Substitutions in a minibinder against a DUF4279 domain-containing protein

The target is a DUF4279 domain-containing protein from Microbacterium hydrocarbonoxydans.

Target sequence: MNSSQPELTHTSRAYFRVTSSSMTLDEMIGVLGVAPSSGWSNGDRVTRGNGSFERVMTFSSWTLESPLGLDAPMHEKLESLYEPVLGLSWRLSGHDSLRCTLQLVQYFSEPGDLGFNLSNNWLSLLAAVGAEFDVDQYR

Starting minibinder sequence: MSGPSLEFVEYRDDDKTLIKVITIRSPDGKEHRIDLDELEDSMRFRVPFRDPTTGETLVLDIEISAIGDNRIRIGLRLVD

Predicted structure:
Amino acid sequence: MNSSQPELTHTSRAYFRVTSSSMTLDEMIGVLGVAPSSGWSNGDRVTRGNGSFERVMTFSSWTLESPLGLDAPMHEKLESLYEPVLGLSWRLSGHDSLRCTLQLVQYFSEPGDLGFNLSNNWLSLLAAVGAEFDVDQYR
Amino acid sequence: MSGPSLEFVEYRDDDKTLIKVITIRSPDGKEHRIDLDELEDSMRFRVPFRDPTTGETLVLDIEISAIGDNRIRIGLRLVD
Repeated sequence: MNSSQPELTHTSRAYFRVTSSSMTLDEMIGVLGVAPSSGWSNGDRVTRGNGSFERVMTFSSWTLESPLGLDAPMHEKLESLYEPVLGLSWRLSGHDSLRCTLQLVQYFSEPGDLGFNLSNNWLSLLAAVGAEFDVDQYR
Repeated sequence: MSGPSLEFVEYRDDDKTLIKVITIRSPDGKEHRIDLDELEDSMRFRVPFRDPTTGETLVLDIEISAIGDNRIRIGLRLVD
């Protein structure tokens, strides 16, 4: 018996994001005590490869992305983030300027049965840190 | 020590219409089913929430918004 699902055509990402309009990325790293997977500071400029100025960021971002590959099940990605984010919760306390988001991104190659479940533990943690839960779906 | 949970399901019915539903399950046994295609604005739900640290029963305020065609935002706030 083989439980493999070779017909799965969807990929996804999961990450926890902290943003601020008043702190730099380095300041956020200092508060959180953990280096991000990626981020930027308010005032950073994003340029194209030809050197064209594209935009100036108006907020700072600190992102911790699930290390699992794009084809890993969403529940495993969420499990991989739970303990790290739980460990940040006390550091986030008292910093009203920090906004937190648990972000899911789903990429569909075609419509099909697809879903996610956000457990009581995750709802509890997100509520405790004042985080939003946001899902982007691209087809 | 059951608490609330949230599930999103996207599927095709028998006539291949894409259906998008969020279900919020409350610890008191109530279930709120939201068809995202019928969501005009945001909707808000308040469900019992047991603080796992103190054991105190609070209220979890859940706000569901469909933003554009491809984004779902769920706001969560504890209310005294």

All structures and binding effects described here are computational predictions, and none has been measured.

Variant 1. E10I is predicted to bind more loosely than the starting design. Binder Glu10, in strand 1, rests against target Leu114, whereas isoleucine lies against target Phe116. Binder Phe49 and Pro52 gain contacts, but Leu6 loses a backbone hydrogen bond to target Asn117 and Leu76 leaves target Ala127. The new hydrophobic contact apparently does not offset these losses, and the starting design remains the running best.

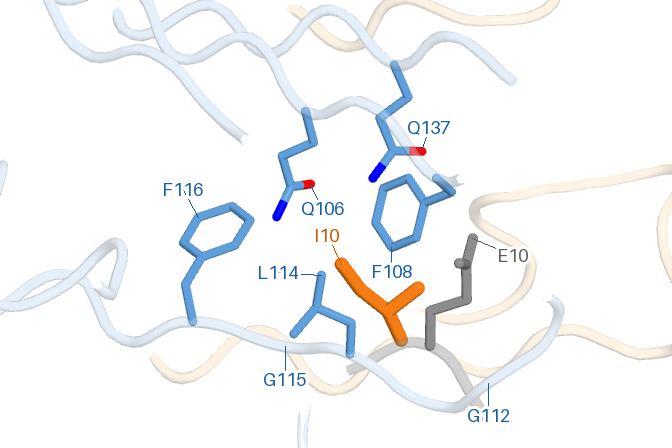
E10I near target Phe108, Leu114 and Phe116, with the old side chain gray, the new one orange and target residues blue. These views use one predicted model apiece and draw its polar contacts as dashes; the discussion ignores those that don't recur across predictions.

Variant 2. Y11E appears to improve predicted binding greatly. Neither tyrosine nor glutamate at this strand 1 position keeps a lasting contact with the target, so the effect is presumably indirect. Elsewhere, binder Ser5 meets target Ser119, Glu10 hydrogen-bonds to target Gln106, and Ile19 forms a backbone hydrogen bond with target Gln137. The strand may simply sit better, and Y11E is carried forward.

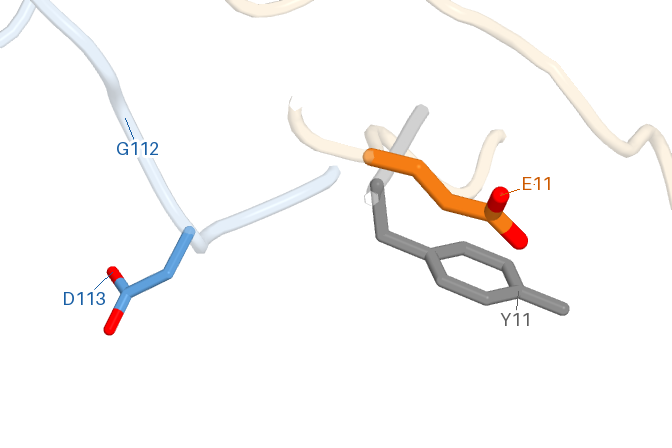
Y11E, shown with target Gly112 and Asp113.

Variant 3. For F49I, T53F and I72R together, the predicted effect on binding is favorable. In binder strand 4, Ile49 touches target Leu123 as well as the Ser124 that phenylalanine reached. Loop residue Phe53 finds target Leu86, where threonine had no stable partner, and Arg72 in strand 6 retains the backbone pairing with target Val135. The binder settles differently, with Glu10 exchanging target Gln106 and Leu114 for a salt bridge to Arg139. Added hydrophobic contact with the target's helices may help, but no substitution can be credited alone. All three are carried forward.

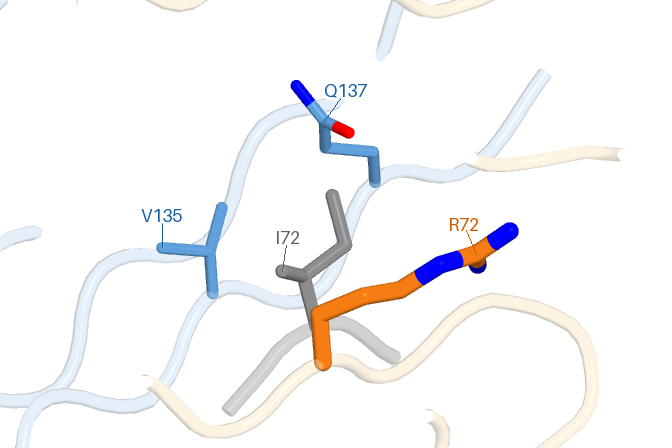
I72R, shown with target Val135 and Gln137.

Variant 4. The combination of G3Q, F8Y and R71M is predicted to bind far more loosely than the running best. Binder residue 3 only grazes target Asn120, before and after. Tyr8 keeps its backbone pairing with target Phe116 and hydrogen-bonds to Arg139, but gives up the hydrophobic contacts with Phe133 and Val135. Met71 lies against target Asp136 and Tyr138 but, being uncharged, cannot keep the salt bridge to Asp136. Any of the three could contribute, and none is kept.

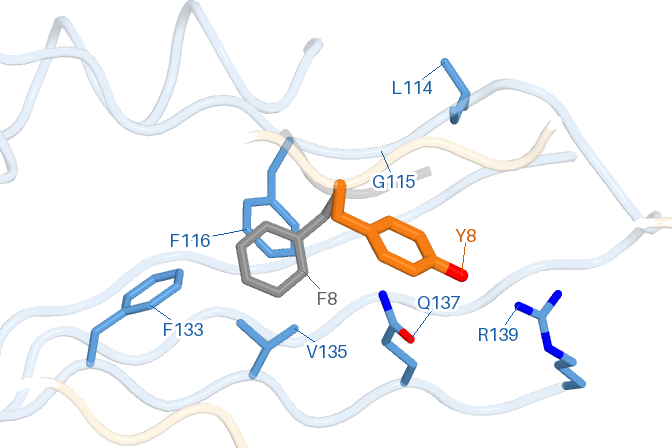
F8Y, shown with target Phe116, Phe133, Val135 and Arg139.

Variant 5. R73K appears to impair predicted binding severely. Binder Arg73, in strand 6, forms salt bridges with target Glu132 and Asp134, while lysine reaches only Glu132. The salt bridge from binder Glu10 to target Arg139 also disappears. Arginine's broad guanidinium group probably spans the neighboring carboxylates in a way that lysine's amine cannot, so Arg73 stays.

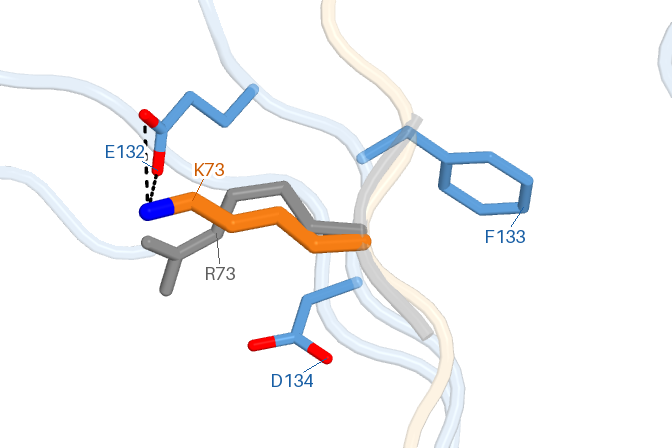
R73K, shown with target Glu132, Phe133 and Asp134.

Variant 6. For G3H, the predicted effect on binding is strongly unfavorable. Binder Gly3, in the N-terminal loop, makes only glancing contact with target Asn120, and with histidine the binder cannot be placed reliably. So slight a contact does not explain the result, although glycine's small size or backbone freedom may matter here. Gly3 is retained.

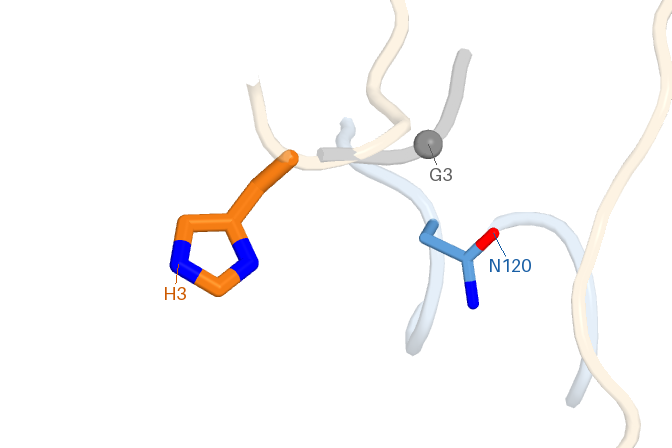
G3H near target Asn120, with the variant laid onto the earlier design's pose.

Variant 7. I74L is predicted to bind far more loosely than the running best. Both isomers, in binder strand 6, pair with the backbone of target Phe133 and touch that residue. Some peripheral contacts appear, but binder Phe8 loses target Val135, Glu10 loses Arg139, and Leu18 loses Pro111. The local contacts do not account for the drop; β-branched isoleucine may hold the strand and its neighbors in better shape. Ile74 stays.

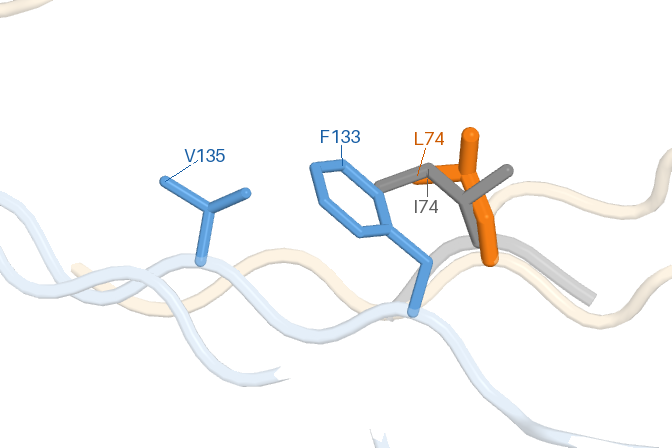
I74L, shown with target Phe133 and Val135.

Variant 8. Together, L6S, E10D and L76A appear to impair predicted binding severely, leaving no dependable model of the complex. In the running best, binder Leu6 and Leu76 converge on target Leu123, with Leu76 also covering Leu126 and Ala127, while Glu10 reaches target Phe108 and Arg139. All three replacements are smaller and could plausibly uncover the hydrophobic patch or fall short of the salt bridge. Their effects cannot be separated, and all are discarded.

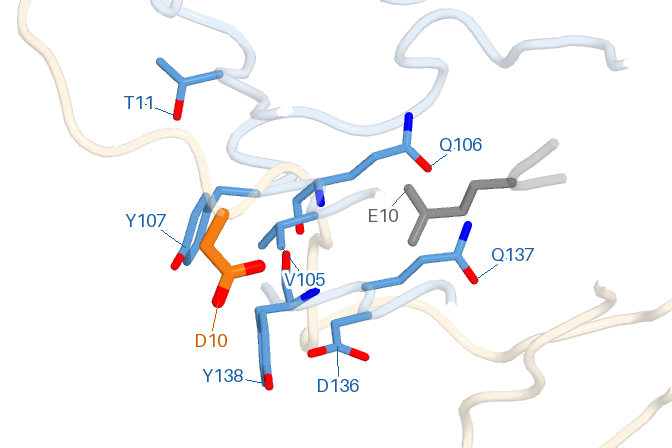
E10D near target Gln106, Tyr107 and Gln137, with the variant laid onto the earlier design's pose.

Variant 9. For P4L, P52R and R77M together, the predicted effect is strongly unfavorable for binding. Binder Pro4 pairs with the backbone of target Asn120, but Leu4 pairs with Leu118, and binder Leu6 moves on to target Phe116, displacing Phe8. Strand 1 has thus slipped by two residues. Arg52 only skims the target Ser124 that proline rested on, and Met77 meets target Glu132 where arginine brushed Ala127. Proline may help fix the strand's register, though this variant does not isolate it. The running best is unchanged.

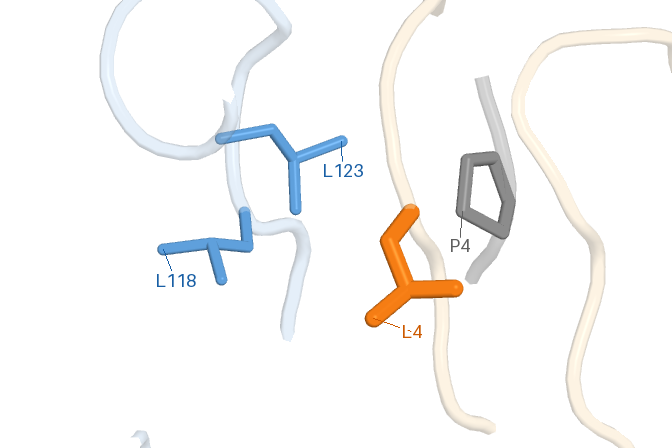
P4L near target Leu118 and Leu123, with the old binder laid onto the new pose.

Variant 10. P52I is predicted to bind more tightly than the running best. In this binder loop, proline touches only target Ser124, whereas isoleucine lies across Asn121, Ser124 and Leu125 and makes a backbone hydrogen bond to Ser124. Binder Phe53 additionally reaches target Ala128, and Glu7 meets target Asn117. Replacing proline frees a backbone amide and adds a branched hydrophobic side chain, both of which probably suit this helix surface. P52I is carried forward.

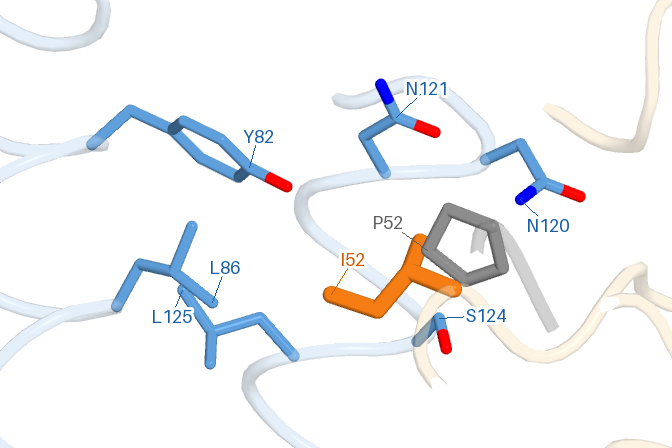
P52I, shown with target Asn121, Ser124 and Leu125.

Variant 11. F8D, E10L and I49Y in combination appear to impair predicted binding severely, and the binder's position becomes uncertain. Aspartate puts a charge where binder Phe8 lay among target Phe116, Phe133 and Val135. Leu10 cannot form a salt bridge with target Arg139, and Tyr49 is bulkier than the isoleucine against target Leu123 and Ser124. Each is a plausible cause, and none is kept.

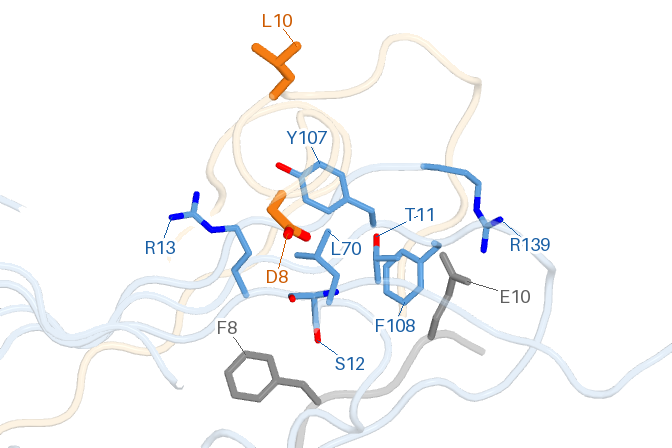
F8D and E10L near target Tyr107, Phe108 and Arg139, with the variant laid onto the earlier design's pose.

Variant 12. For G3S, N70K and L78F together, the predicted effect on binding is strongly unfavorable. Binder Ser3 loses glycine's faint contact with target Asn120. Lys70 keeps asparagine's contacts with target Gln137 and Tyr138, and Phe78 touches target Ala127 as leucine did. Despite some gains elsewhere, binder Pro4 leaves target Leu123 and Glu10 leaves Arg139. The substituted sites explain little, although this is another poor prediction for a variant lacking Gly3. The running best stands.

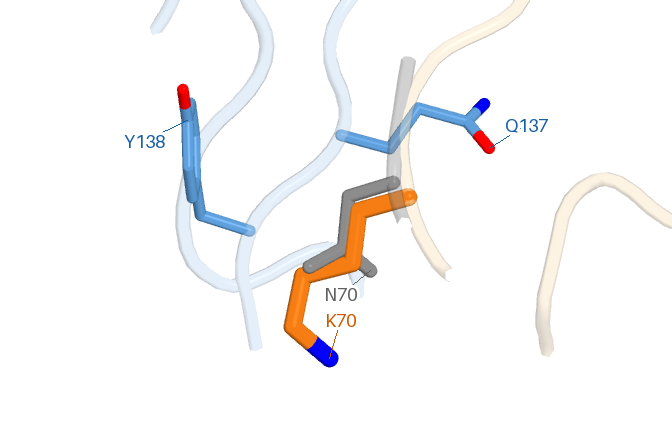
N70K, shown with target Gln137 and Tyr138.

Variant 13. R72Y is predicted to be essentially indistinguishable from the running best. Binder residue 72 pairs with target Val135 through its backbone whether it is arginine or tyrosine, as it did when it was isoleucine. The side chain therefore seems to matter little at the interface, and Arg72 is left in place.

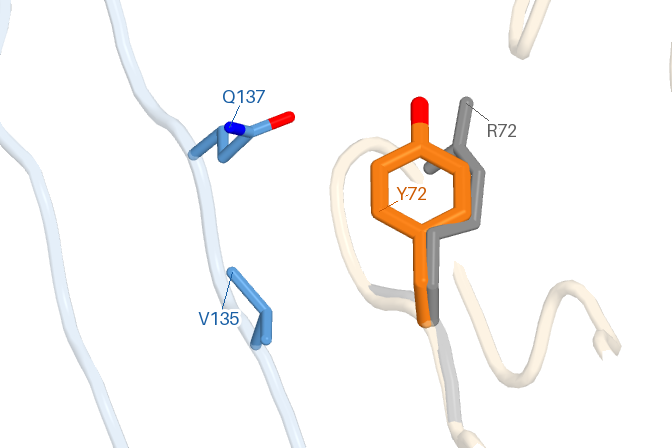
R72Y, shown with target Val135 and Gln137.

Variant 14. S5M, R12I and I52Y together appear to impair predicted binding severely, with no trustworthy placement of the binder. Binder Ser5 had only light contact around target Ser119, and Arg12 with target Pro111, whereas Ile52 lay closely against target Asn121, Ser124 and Leu125. Tyrosine may be too large for that site, but the two strand 1 substitutions could also be responsible. None is retained.

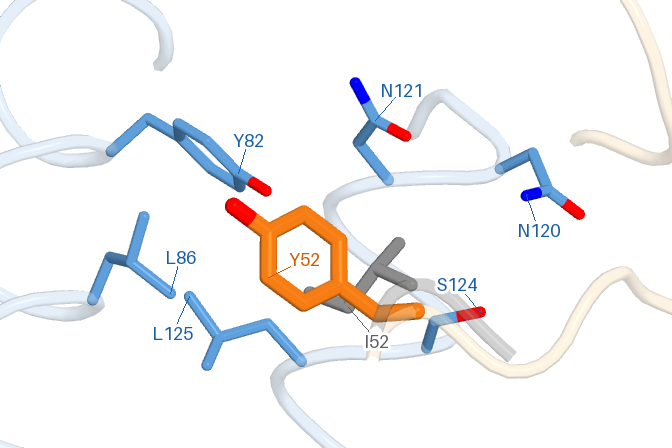
I52Y, shown with target Asn121, Ser124 and Leu125.

Variant 15. For I49L, the predicted effect on binding is neutral. Binder Leu49 preserves isoleucine's contacts with target Leu123 and Ser124 and adds Asn120, without evident benefit. Unlike position 74, this site seems to accept either isomer. Ile49 stays.

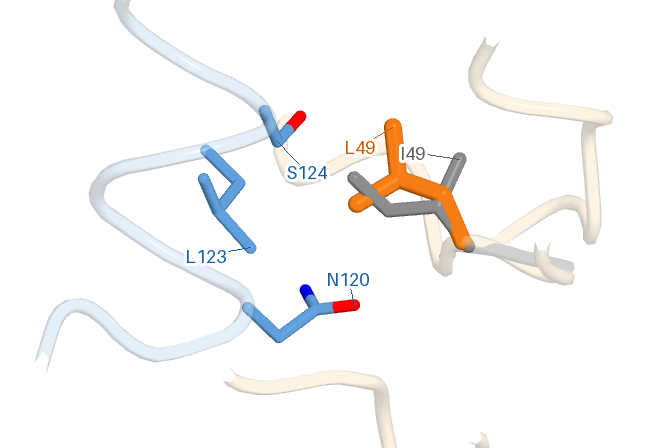
I49L, shown with target Asn120, Leu123 and Ser124.

Variant 16. R71K is predicted to bind about as tightly as the running best. Binder Lys71 keeps the salt bridge to target Asp136 and adds a hydrogen bond to Tyr138. Lysine probably suffices because this position serves a lone carboxylate, whereas Arg73 spans neighboring ones. Arg71 is retained.

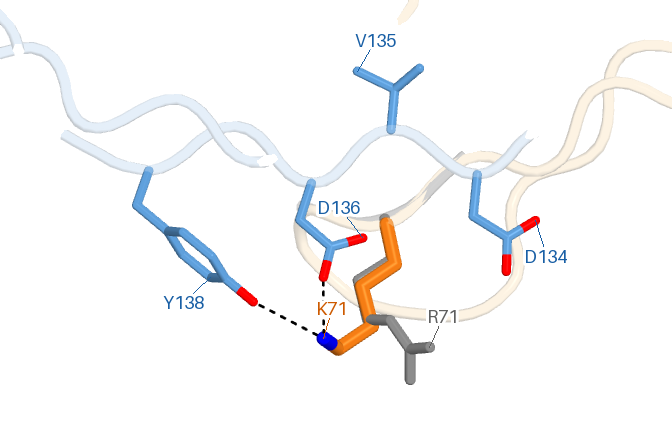
R71K, shown with target Asp134, Asp136 and Tyr138.

Variant 17. L6F, I67V and R71Q in combination appear to impair predicted binding severely. Binder Phe6 keeps leucine's contacts with target Leu118 and Leu123 and adds a backbone hydrogen bond to Asn117, but Pro4 loses target Leu123 and Phe8 loses Val135. Val67, in strand 5, no longer grazes target Asp134. Gln71 hydrogen-bonds to Asp134 but forfeits the salt bridge to Asp136. Crowding by the ring and loss of charge are both possible causes, and the variant is discarded.

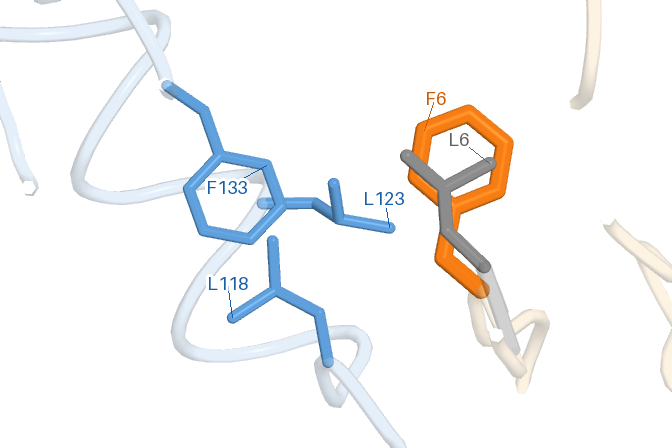
L6F, shown with target Leu118, Leu123 and Phe133.

Variant 18. For L6F, F8Y and I52S together, the predicted effect on binding is strongly unfavorable, and no reliable binding mode emerges. The substitutions enlarge the binder side chain against target Leu123, add a hydroxyl near target Phe116, Phe133 and Val135, and shrink the side chain covering target Leu125. Phe6 and Tyr8 each appeared in an earlier poor variant, but neither is tested alone. None of the three is kept.

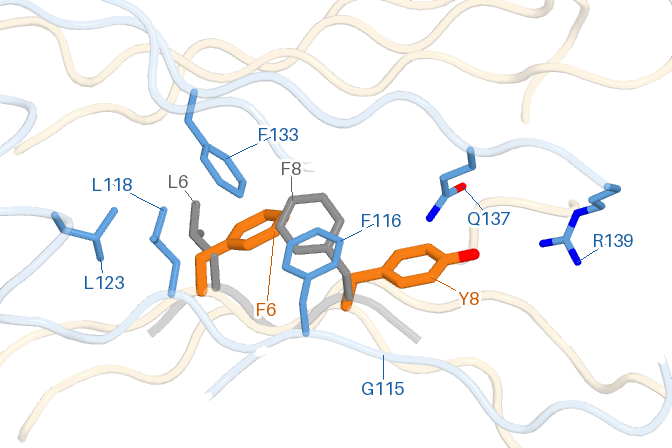
F8Y and L6F, shown with target Phe116, Leu118, Leu123 and Phe133.

The best design overall is variant 10, which carries Y11E, F49I, P52I, T53F and I72R and is predicted to bind far better than the starting design, with a confidently modelled interface.

Final minibinder sequence: MSGPSLEFVEERDDDKTLIKVITIRSPDGKEHRIDLDELEDSMRFRVPIRDIFTGETLVLDIEISAIGDNRRRIGLRLVD

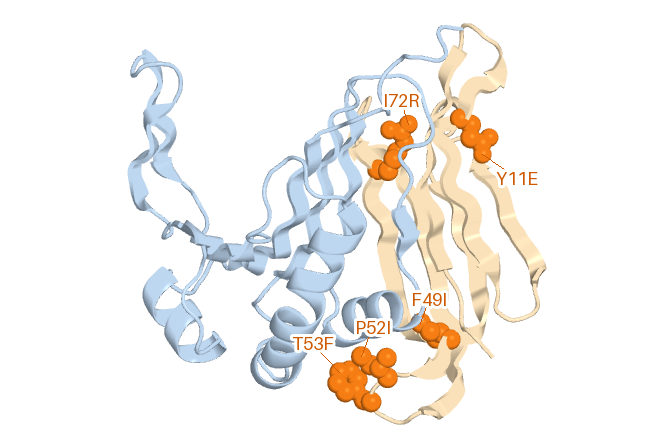
The final complex, with the target pale blue, the binder pale orange and side chains that differ from the start as orange spheres.

The predictions favor a binder that pairs its backbone with two target strands. Binder Pro4, Leu6 and Phe8 run along target Asn120, Leu118 and Phe116, while Asn70, Arg72 and Ile74 run along target Gln137, Val135 and Phe133. Hydrophobic side chains fill the surface around these pairings: Phe8 against target Phe116, Phe133 and Val135, isoleucine specifically at 74, and Leu6, Leu76 and isoleucine or leucine at 49 around target Leu123. Ile52 and Phe53 extend this cover to target Leu125, Leu86 and Ala128.

The favored charges are arginine at binder position 73 for target Glu132 and Asp134, arginine or lysine at 71 for target Asp136, and glutamate at 10 for target Arg139. Glutamate is preferred to tyrosine at binder position 11 despite having no direct partner, and position 72 is tolerant.

The clearest substitutions to avoid are R73K, I74L and G3H, each predicted to be very costly alone, followed by E10I. Replacing binder Pro4, Leu6 or Phe8, removing the charge at 71, shrinking Leu76, or placing arginine, tyrosine or serine at 52 is also disfavored, though only on the evidence of combined substitutions.